Mutating an antibody Fv against a PPC domain-containing protein

The target is a PPC domain-containing protein from Bacillota: MEYKIFANGNEPVIALRLDPGDEMIASILEVGEKENIQAATIEGIGATDDVTIGIMDLNAKEYKLTHYTEPFEITAIAGNLSRKDGKAYLHSHINLGGVDGVVKGGHLDRCVISVTAEIFIRVIDGAIHRTYHDGIGINQMIF

The starting Fv, numbered sequentially along its heavy and light chains: VH: QVQLVQSGAEVKKPGASVKVSCKAFGYTFTSHQIHWVRQAPGQGLEWVGWINPGLGYTNYAQKFQGRVTMTRDTSISTAYMELSRLRSDDTAVYYCARRSLDSPTLDIWGQGTMVTVSS VL: DIQMTQSPSSVSASVGDRVTIACRASESIKSYLNWYQQRPGKAPQLLIYAASNLASGVPSRFSGSGSGTDFTLTINSLQPEDFATYYCQQYLLYPYTFGGGTKLEIK

Predicted complex (target, then binder):
Amino acid sequence: MEYKIFANGNEPVIALRLDPGDEMIASILEVGEKENIQAATIEGIGATDDVTIGIMDLNAKEYKLTHYTEPFEITAIAGNLSRKDGKAYLHSHINLGGVDGVVKGGHLDRCVISVTAEIFIRVIDGAIHRTYHDGIGINQMIF
Amino acid sequence: QVQLVQSGAEVKKPGASVKVSCKAFGYTFTSHQIHWVRQAPGQGLEWVGWINPGLGYTNYAQKFQGRVTMTRDTSISTAYMELSRLRSDDTAVYYCARRSLDSPTLDIWGQGTMVTVSS
Amino acid sequence: DIQMTQSPSSVSASVGDRVTIACRASESIKSYLNWYQQRPGKAPQLLIYAASNLASGVPSRFSGSGSGTDFTLTINSLQPEDFATYYCQQYLLYPYTFGGGTKLEIK
């Protein structure tokens, strides 16, 4: 992967390109750690042939995961960076456009890039922290 | 019958190169990644890399970057792995394996190709 | 790279025994773990994927469990054909990495 930082005071914008074999979550988290990002928005597009999405099962407090190894267009990834236990934390959802025009989407658990991905990280001046919410089973933003 | 058939055993001197072939049968060759995994005698498994035969993209383990080249010929449904500047610790059985379309798993393996590097 | 550590490196057991093999990742791999069986002189074969799902044609005496960093392969009622080497493998990130293997010997 490669990225470039565009200065904008305390709220820089980072353009990130992922290459074949890069994993999206690990790549974004690497940038989040290296650049000491405390809060940001994430958006992008790309292509994958190795992706796992989930739907929260509220009874089990776990994601029910579905794996795909067919080719998809990543028509949207949307998410945010925050901090949990002093480390970068990514929460993101993805939409996948298939060859039949059907869109599949959900919570992103893993995404390996097949061709490219183009991601923008917009830093927010401030910090957002997360704590595990035992009642609903998620890492909740704390204000 | 879905299978991968590899070229025969090879004996090489240090500093030489070897090119192993992997021919696919019984499925659409361009739809599945081909991974290469090696196993030194009496040792465990080591991932070398993959090729996407449809697009020609590759991904190599950093250990092999600069010494390995993976290619394919779609007209004969054959993948290739070339390893250069051979040394004695490259002595291994080299497997090709197909990635499944149903899960990120290696579901069909070739029989393996023994490559011996000796002075 | 994500390092995978298997234990034990070898085990001797009798037909009918229950055998447990452990695999530990150097960092969380969630449930992105495969198990492979390799019989002597043969290529590896997929046994379990996504930590707990049996591959097609694999007998129900095999099971996998775990998530995060700690994983277990269990063989209930060991059969003579189960003598082999077993490898765990993470697929969360490239490079794919394998455990060192566990050689299962039948008494």

All structures and binding outcomes here are predictions from modeled complexes, not measurements.

1. Would heavy Arg99Leu hurt how the starting design, our first reference, sticks to the target? Yes, it is predicted to hurt badly. This CDR-H3 arginine forms a salt bridge with target Asp49, hydrogen-bonds to the backbone of target Asp49 and Thr69, and rests against Thr69. Leucine cannot make those polar contacts, which may be why the mutant has no reliable placement on the target.

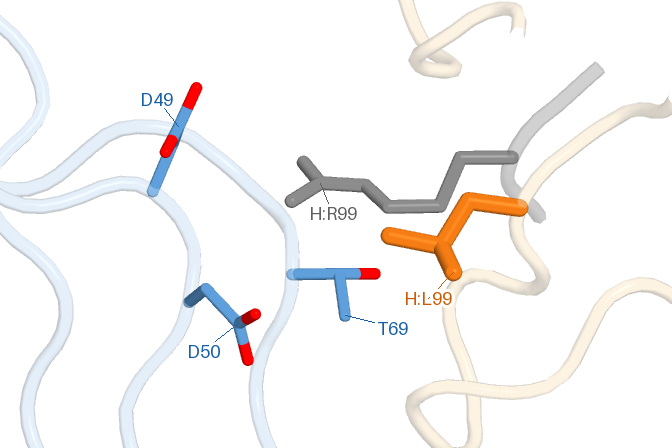
Heavy Arg99Leu beside target Asp49, Asp50 and Thr69, with the old side chain gray, the new one orange and target residues blue. In every panel, a dashed line is a polar contact in that particular model; the discussion ignores those that don't recur across predictions.

2. What verdict would you give light Leu92Lys? Very unfavorable; predicted binding drops sharply. In CDR-L3, the leucine's backbone hydrogen-bonds to target Arg110, while the mutant settles into no clear binding mode. Lysine has the same backbone, so perhaps leucine helps position the loop, or a positive charge sits poorly near the target's arginine.

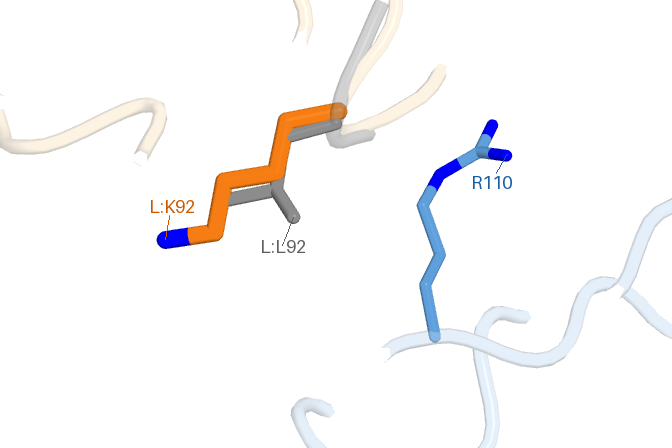
Light Leu92Lys beside target Arg110.

3. Does binding survive heavy Arg99Asn intact? No, it is expected to weaken greatly, and no convincing complex forms. Asparagine is polar but short and neutral, suggesting that polarity alone cannot replace arginine's pairing with target Asp49.

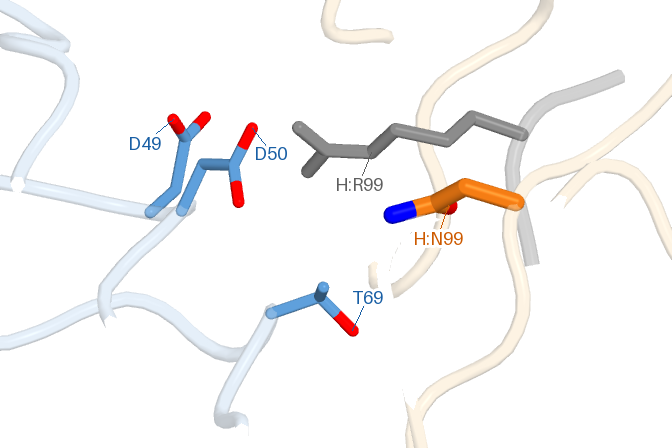
Heavy Arg99Asn with target Asp49, Asp50 and Thr69.

4. What is the net effect of heavy Leu55Asp + heavy Leu101Gln? A large predicted loss in binding. In the reference, heavy Leu55 in CDR-H2 only grazes target Val115, and heavy Leu101 in CDR-H3 bonds through its backbone to target Thr69. These modest contacts do not explain why the mutant's placement becomes uncertain, and neither mutation can be singled out.

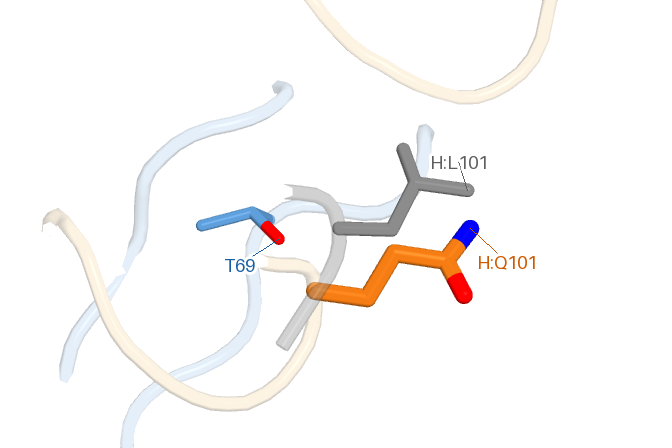
Heavy Leu101Gln next to target Thr69.

5. Does heavy Arg99Leu + light Leu92Val sacrifice binding strength? Yes, much of the predicted strength goes. No dependable complex remains to show the old contacts with target Asp49, Thr69 and Arg110. Heavy Arg99Leu is very damaging by itself, so this mutant says little about the valine.

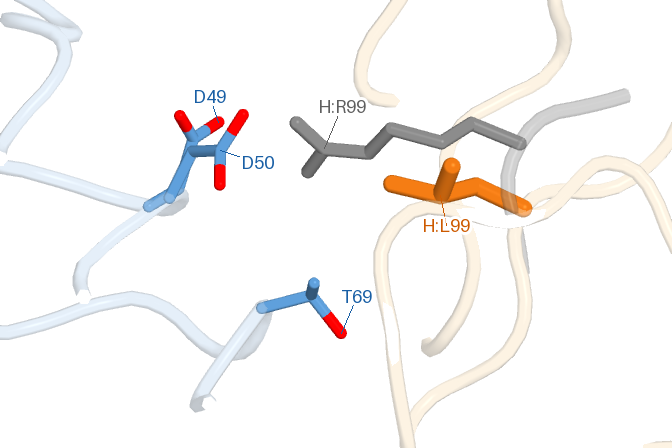
Heavy Arg99Leu near target Asp49, Asp50 and Thr69.

6. Would heavy Leu101Arg + light Tyr94Arg hurt binding? No, it is actually predicted to help. Light Tyr94 in CDR-L3 lies against target Gly21 and Val112. Arginine there gives up Val112 but stays against Gly21, hydrogen-bonds to its backbone and adds a salt bridge to target Asp22. Heavy Arg101 keeps the backbone bond to target Thr69 and now touches target Glu70. Both positive charges plausibly suit this acidic surface, though their shares cannot be separated. This mutant becomes the reference.

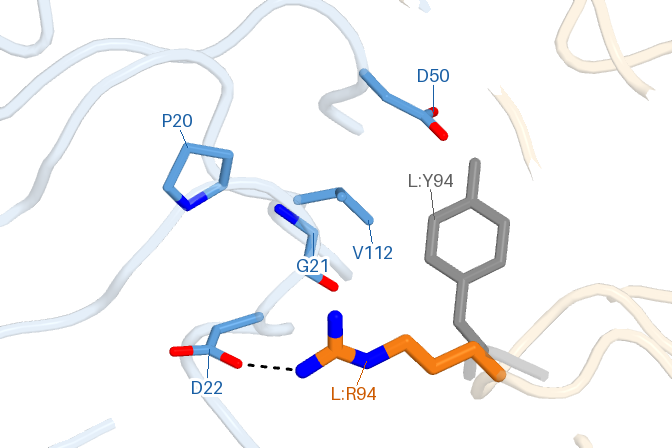
Light Tyr94Arg among target Pro20, Gly21, Asp22, Asp50 and Val112.

7. What verdict does heavy Tyr57Asp + light Lys30Gly earn? Strongly unfavorable; modeled binding falls steeply, leaving the Fv's position unresolved. The mutant removes a CDR-H2 ring that covers target Pro20, along with a CDR-L1 lysine that forms a salt bridge with target Asp109 and bonds to its backbone. Either loss could be responsible.

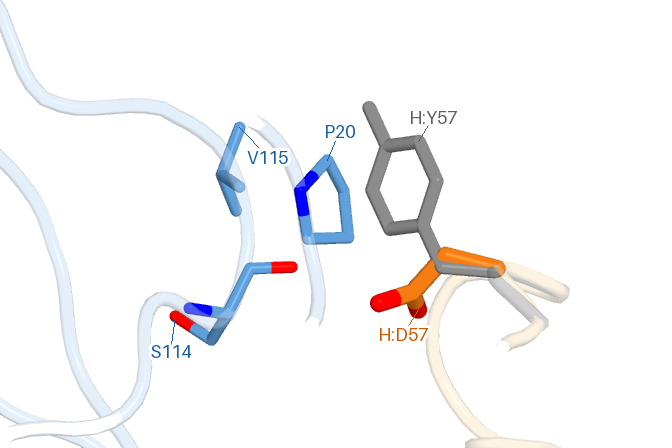
Heavy Tyr57Asp, laid onto the reference's pose, with target Pro20, Ser114 and Val115.

8. Does binding come through heavy Arg99Gln + light Tyr32Leu intact? No, it is predicted to weaken severely, with no trustworthy complex. Glutamine cannot keep the arginine's salt bridges, which in this reference reach target Asp49 and Asp50. Leucine replaces a CDR-L1 tyrosine that lies across target Thr52, Asp109 and Arg110 and hydrogen-bonds to Asp109. Both changes may contribute.

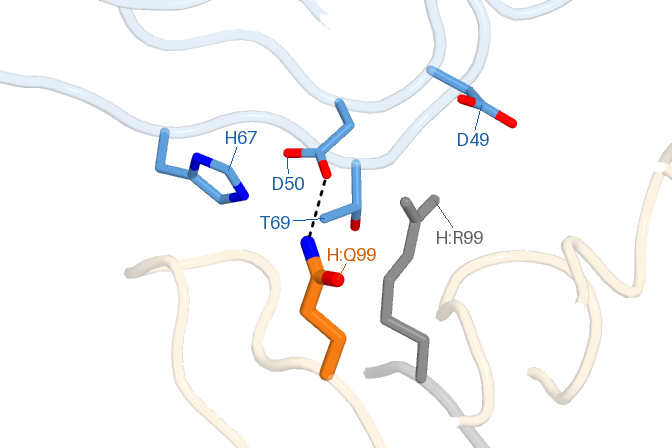
Heavy Arg99Gln with target Asp49, Asp50, His67 and Thr69.

9. What is the net effect of adding heavy Pro104Lys + light Leu92Lys to the reference? A large loss in computed binding. The CDR-H3 proline leans on target Thr69 and the leucine's backbone bonds to target Arg110, whereas the mutant cannot be placed with confidence. Light Leu92Lys does comparable harm alone, so the proline's importance stays open.

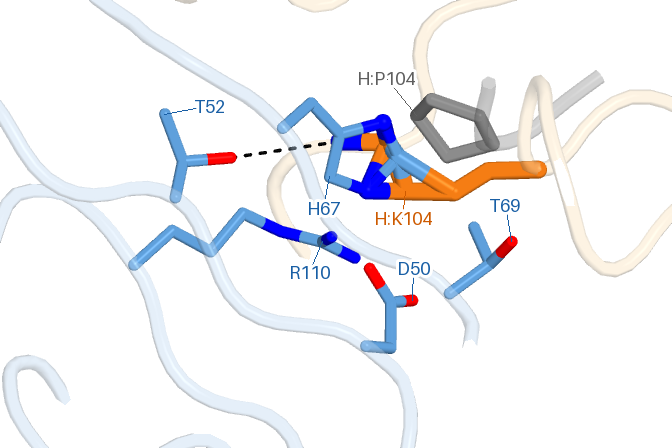
Heavy Pro104Lys among target Asp50, Thr52, His67, Thr69 and Arg110.

10. Does heavy Ser100Lys + light Arg94His sacrifice binding strength? Yes, it is expected to. Heavy Lys100 preserves serine's backbone bond to target Thr69. Light His94 retains the contacts with target Gly21 but loses the salt bridge to target Asp22. That loss is a likely cause, though not isolated, and a new hydrogen bond from light Tyr96 to target Arg110 apparently fails to compensate.

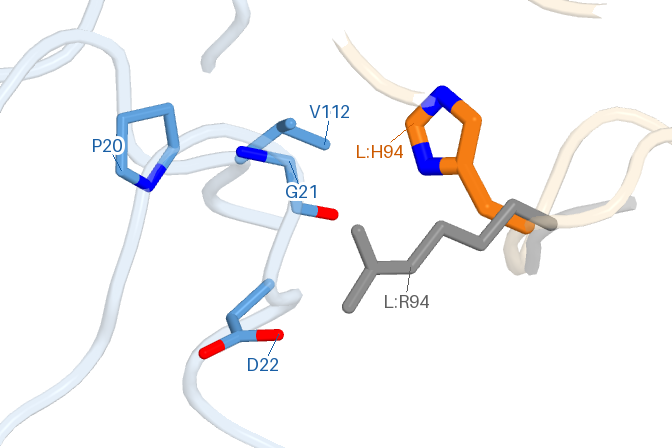
Light Arg94His beside target Pro20, Gly21, Asp22 and Val112.

11. Would heavy Arg99Lys hurt how the Fv sticks? No, the prediction shows no real effect, and the reference keeps its arginine. Lysine loses the contacts with target Asp49 and Thr69 but holds the salt bridge to target Asp50. Set against the neutral replacements, this suggests that positive charge matters more here than arginine's particular hydrogen bonds.

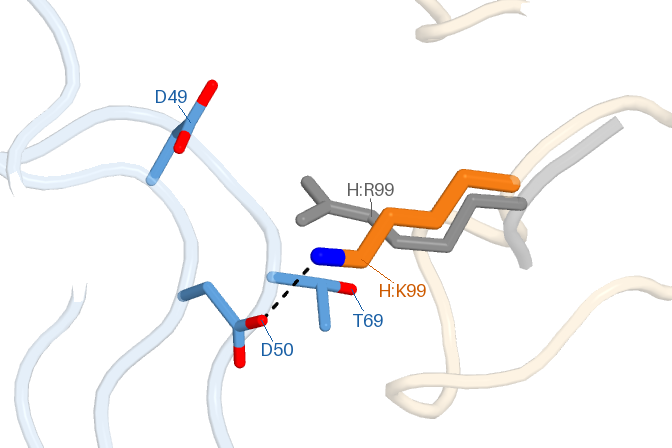
Heavy Arg99Lys with target Asp49, Asp50 and Thr69.

12. What verdict would you give light Tyr96Gln? Unfavorable; predicted binding goes down. The tyrosine only brushes target Arg110, and glutamine makes no lasting contact. Nearby, light Leu93 loses its packing against target Ala26, as does light Arg94 against target Gly21, so the ring may brace CDR-L3.

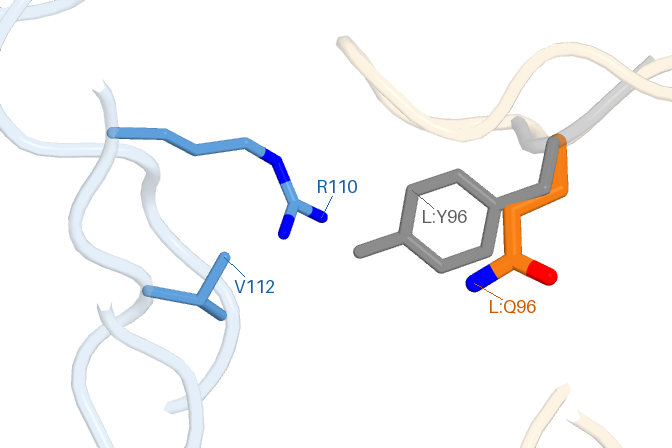
Light Tyr96Gln near target Arg110 and Val112.

13. Does binding survive heavy Gln33Tyr intact? Yes, and it is predicted to improve. The CDR-H1 glutamine scarcely reaches target Asp49, while tyrosine rests against it and forms a hydrogen bond. The longer, rigid side chain probably fills a gap and brings its hydroxyl to the acid. This mutant becomes the reference.

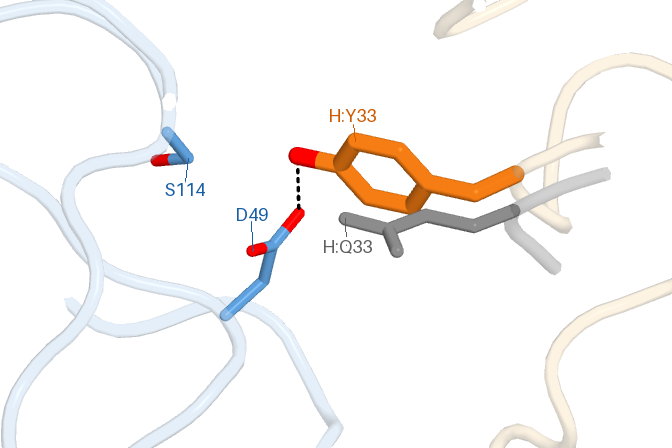
Heavy Gln33Tyr beside target Asp49 and Ser114.

14. What is the net effect of heavy Tyr33Leu + light Leu93Ile? A net loss in modeled binding. Heavy Leu33 gives up both the packing and the hydrogen bond at target Asp49. Light Ile93 still meets target Glu23 but no longer Ala26, perhaps because it branches closer to the backbone. Either change could account for the decline.

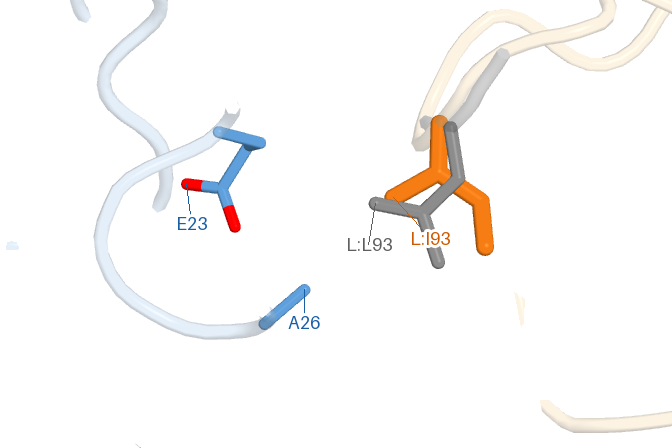
Light Leu93Ile with target Glu23 and Ala26.

15. Does light Lys30Arg + light Ala50Leu sacrifice binding strength? Yes, predicted strength falls. Arginine reproduces lysine's contacts with target Asp109. In CDR-L2, leucine loses alanine's contact with target His67, which heavy Pro104 touches instead. The larger side chain may fit poorly, but it is not tested alone.

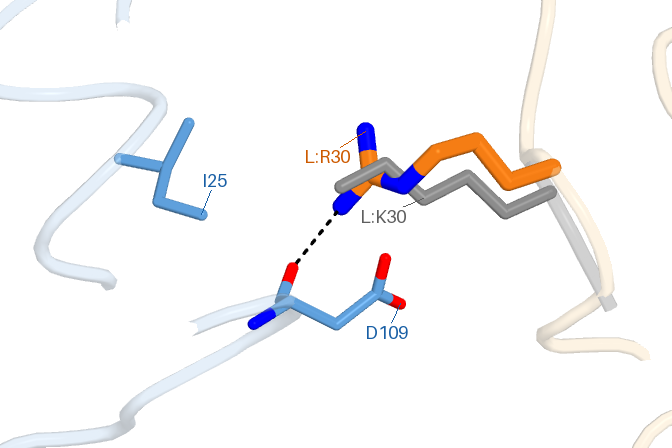
Light Lys30Arg near target Ile25 and Asp109.

16. Would light Leu92Ser + light Arg94Lys hurt binding? Yes, it is predicted to hurt. Serine loses the backbone bond to target Arg110 and only skims that residue and target Glu23, consistent with leucine positioning the loop. Lysine keeps the salt bridge to target Asp22 and the hydrogen bond to target Gly21, but no longer nestles against the glycine. The cost could come from either site.

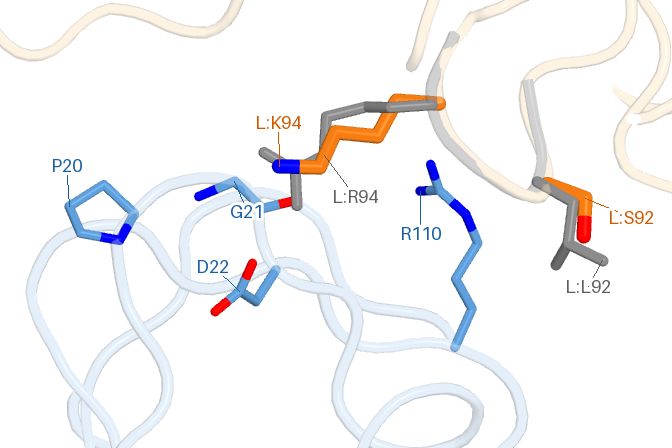
Light Leu92Ser + light Arg94Lys with target Pro20, Gly21, Asp22 and Arg110.

17. What verdict does light Tyr32Trp earn? Unfavorable; computed binding goes down. Tryptophan still hydrogen-bonds to target Asp109 and lies against target Thr52 and Arg110, but trades packing on Asp109 for target His67. Heavy Arg101 and Pro104 also gain contact with target Glu70 and His67, respectively. The contacts do not readily explain the loss.

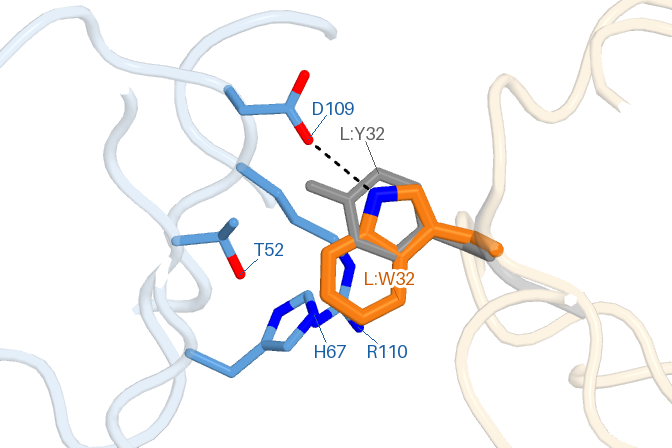
Light Tyr32Trp among target Thr52, His67, Asp109 and Arg110.

The best design overall is mutant 13, which carries heavy Gln33Tyr + heavy Leu101Arg + light Tyr94Arg. It is predicted to bind far better than the start, and its interface is modeled with confidence.

Its sequence: VH: QVQLVQSGAEVKKPGASVKVSCKAFGYTFTSHYIHWVRQAPGQGLEWVGWINPGLGYTNYAQKFQGRVTMTRDTSISTAYMELSRLRSDDTAVYYCARRSRDSPTLDIWGQGTMVTVSS VL: DIQMTQSPSSVSASVGDRVTIACRASESIKSYLNWYQQRPGKAPQLLIYAASNLASGVPSRFSGSGSGTDFTLTINSLQPEDFATYYCQQYLLRPYTFGGGTKLEIK

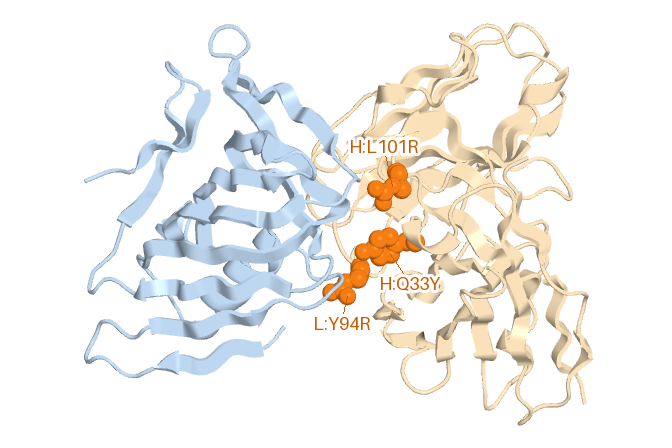
The whole final complex, with the target pale blue, the binder pale orange and side chains that differ from the start as orange spheres.

What does this target want from a binder? The predictions favor positive side chains facing its aspartates. The clearest case is heavy 99, where arginine or lysine meets the target's Asp49 and Asp50 patch. Paired mutations also support arginine at light 94 for target Asp22 and lysine at light 30 for target Asp109. Heavy Arg101 belongs to the favored combination, although its only steady contact in the final complex is a backbone bond to target Thr69.

Around those charges, the predictions favor tyrosine at heavy 33 against target Asp49, at light 32 against target Asp109, and at light 96 as a likely loop support. Leucine is preferred at light 92 beside target Arg110. With less certainty, they favor keeping heavy Tyr57 on target Pro20, light Leu93 on target Glu23 and Ala26, and the small light Ala50 on target His67. They argue against a neutral residue at heavy 99, lysine at light 92, tryptophan at light 32, and treating light Tyr96 as expendable because it makes so little contact.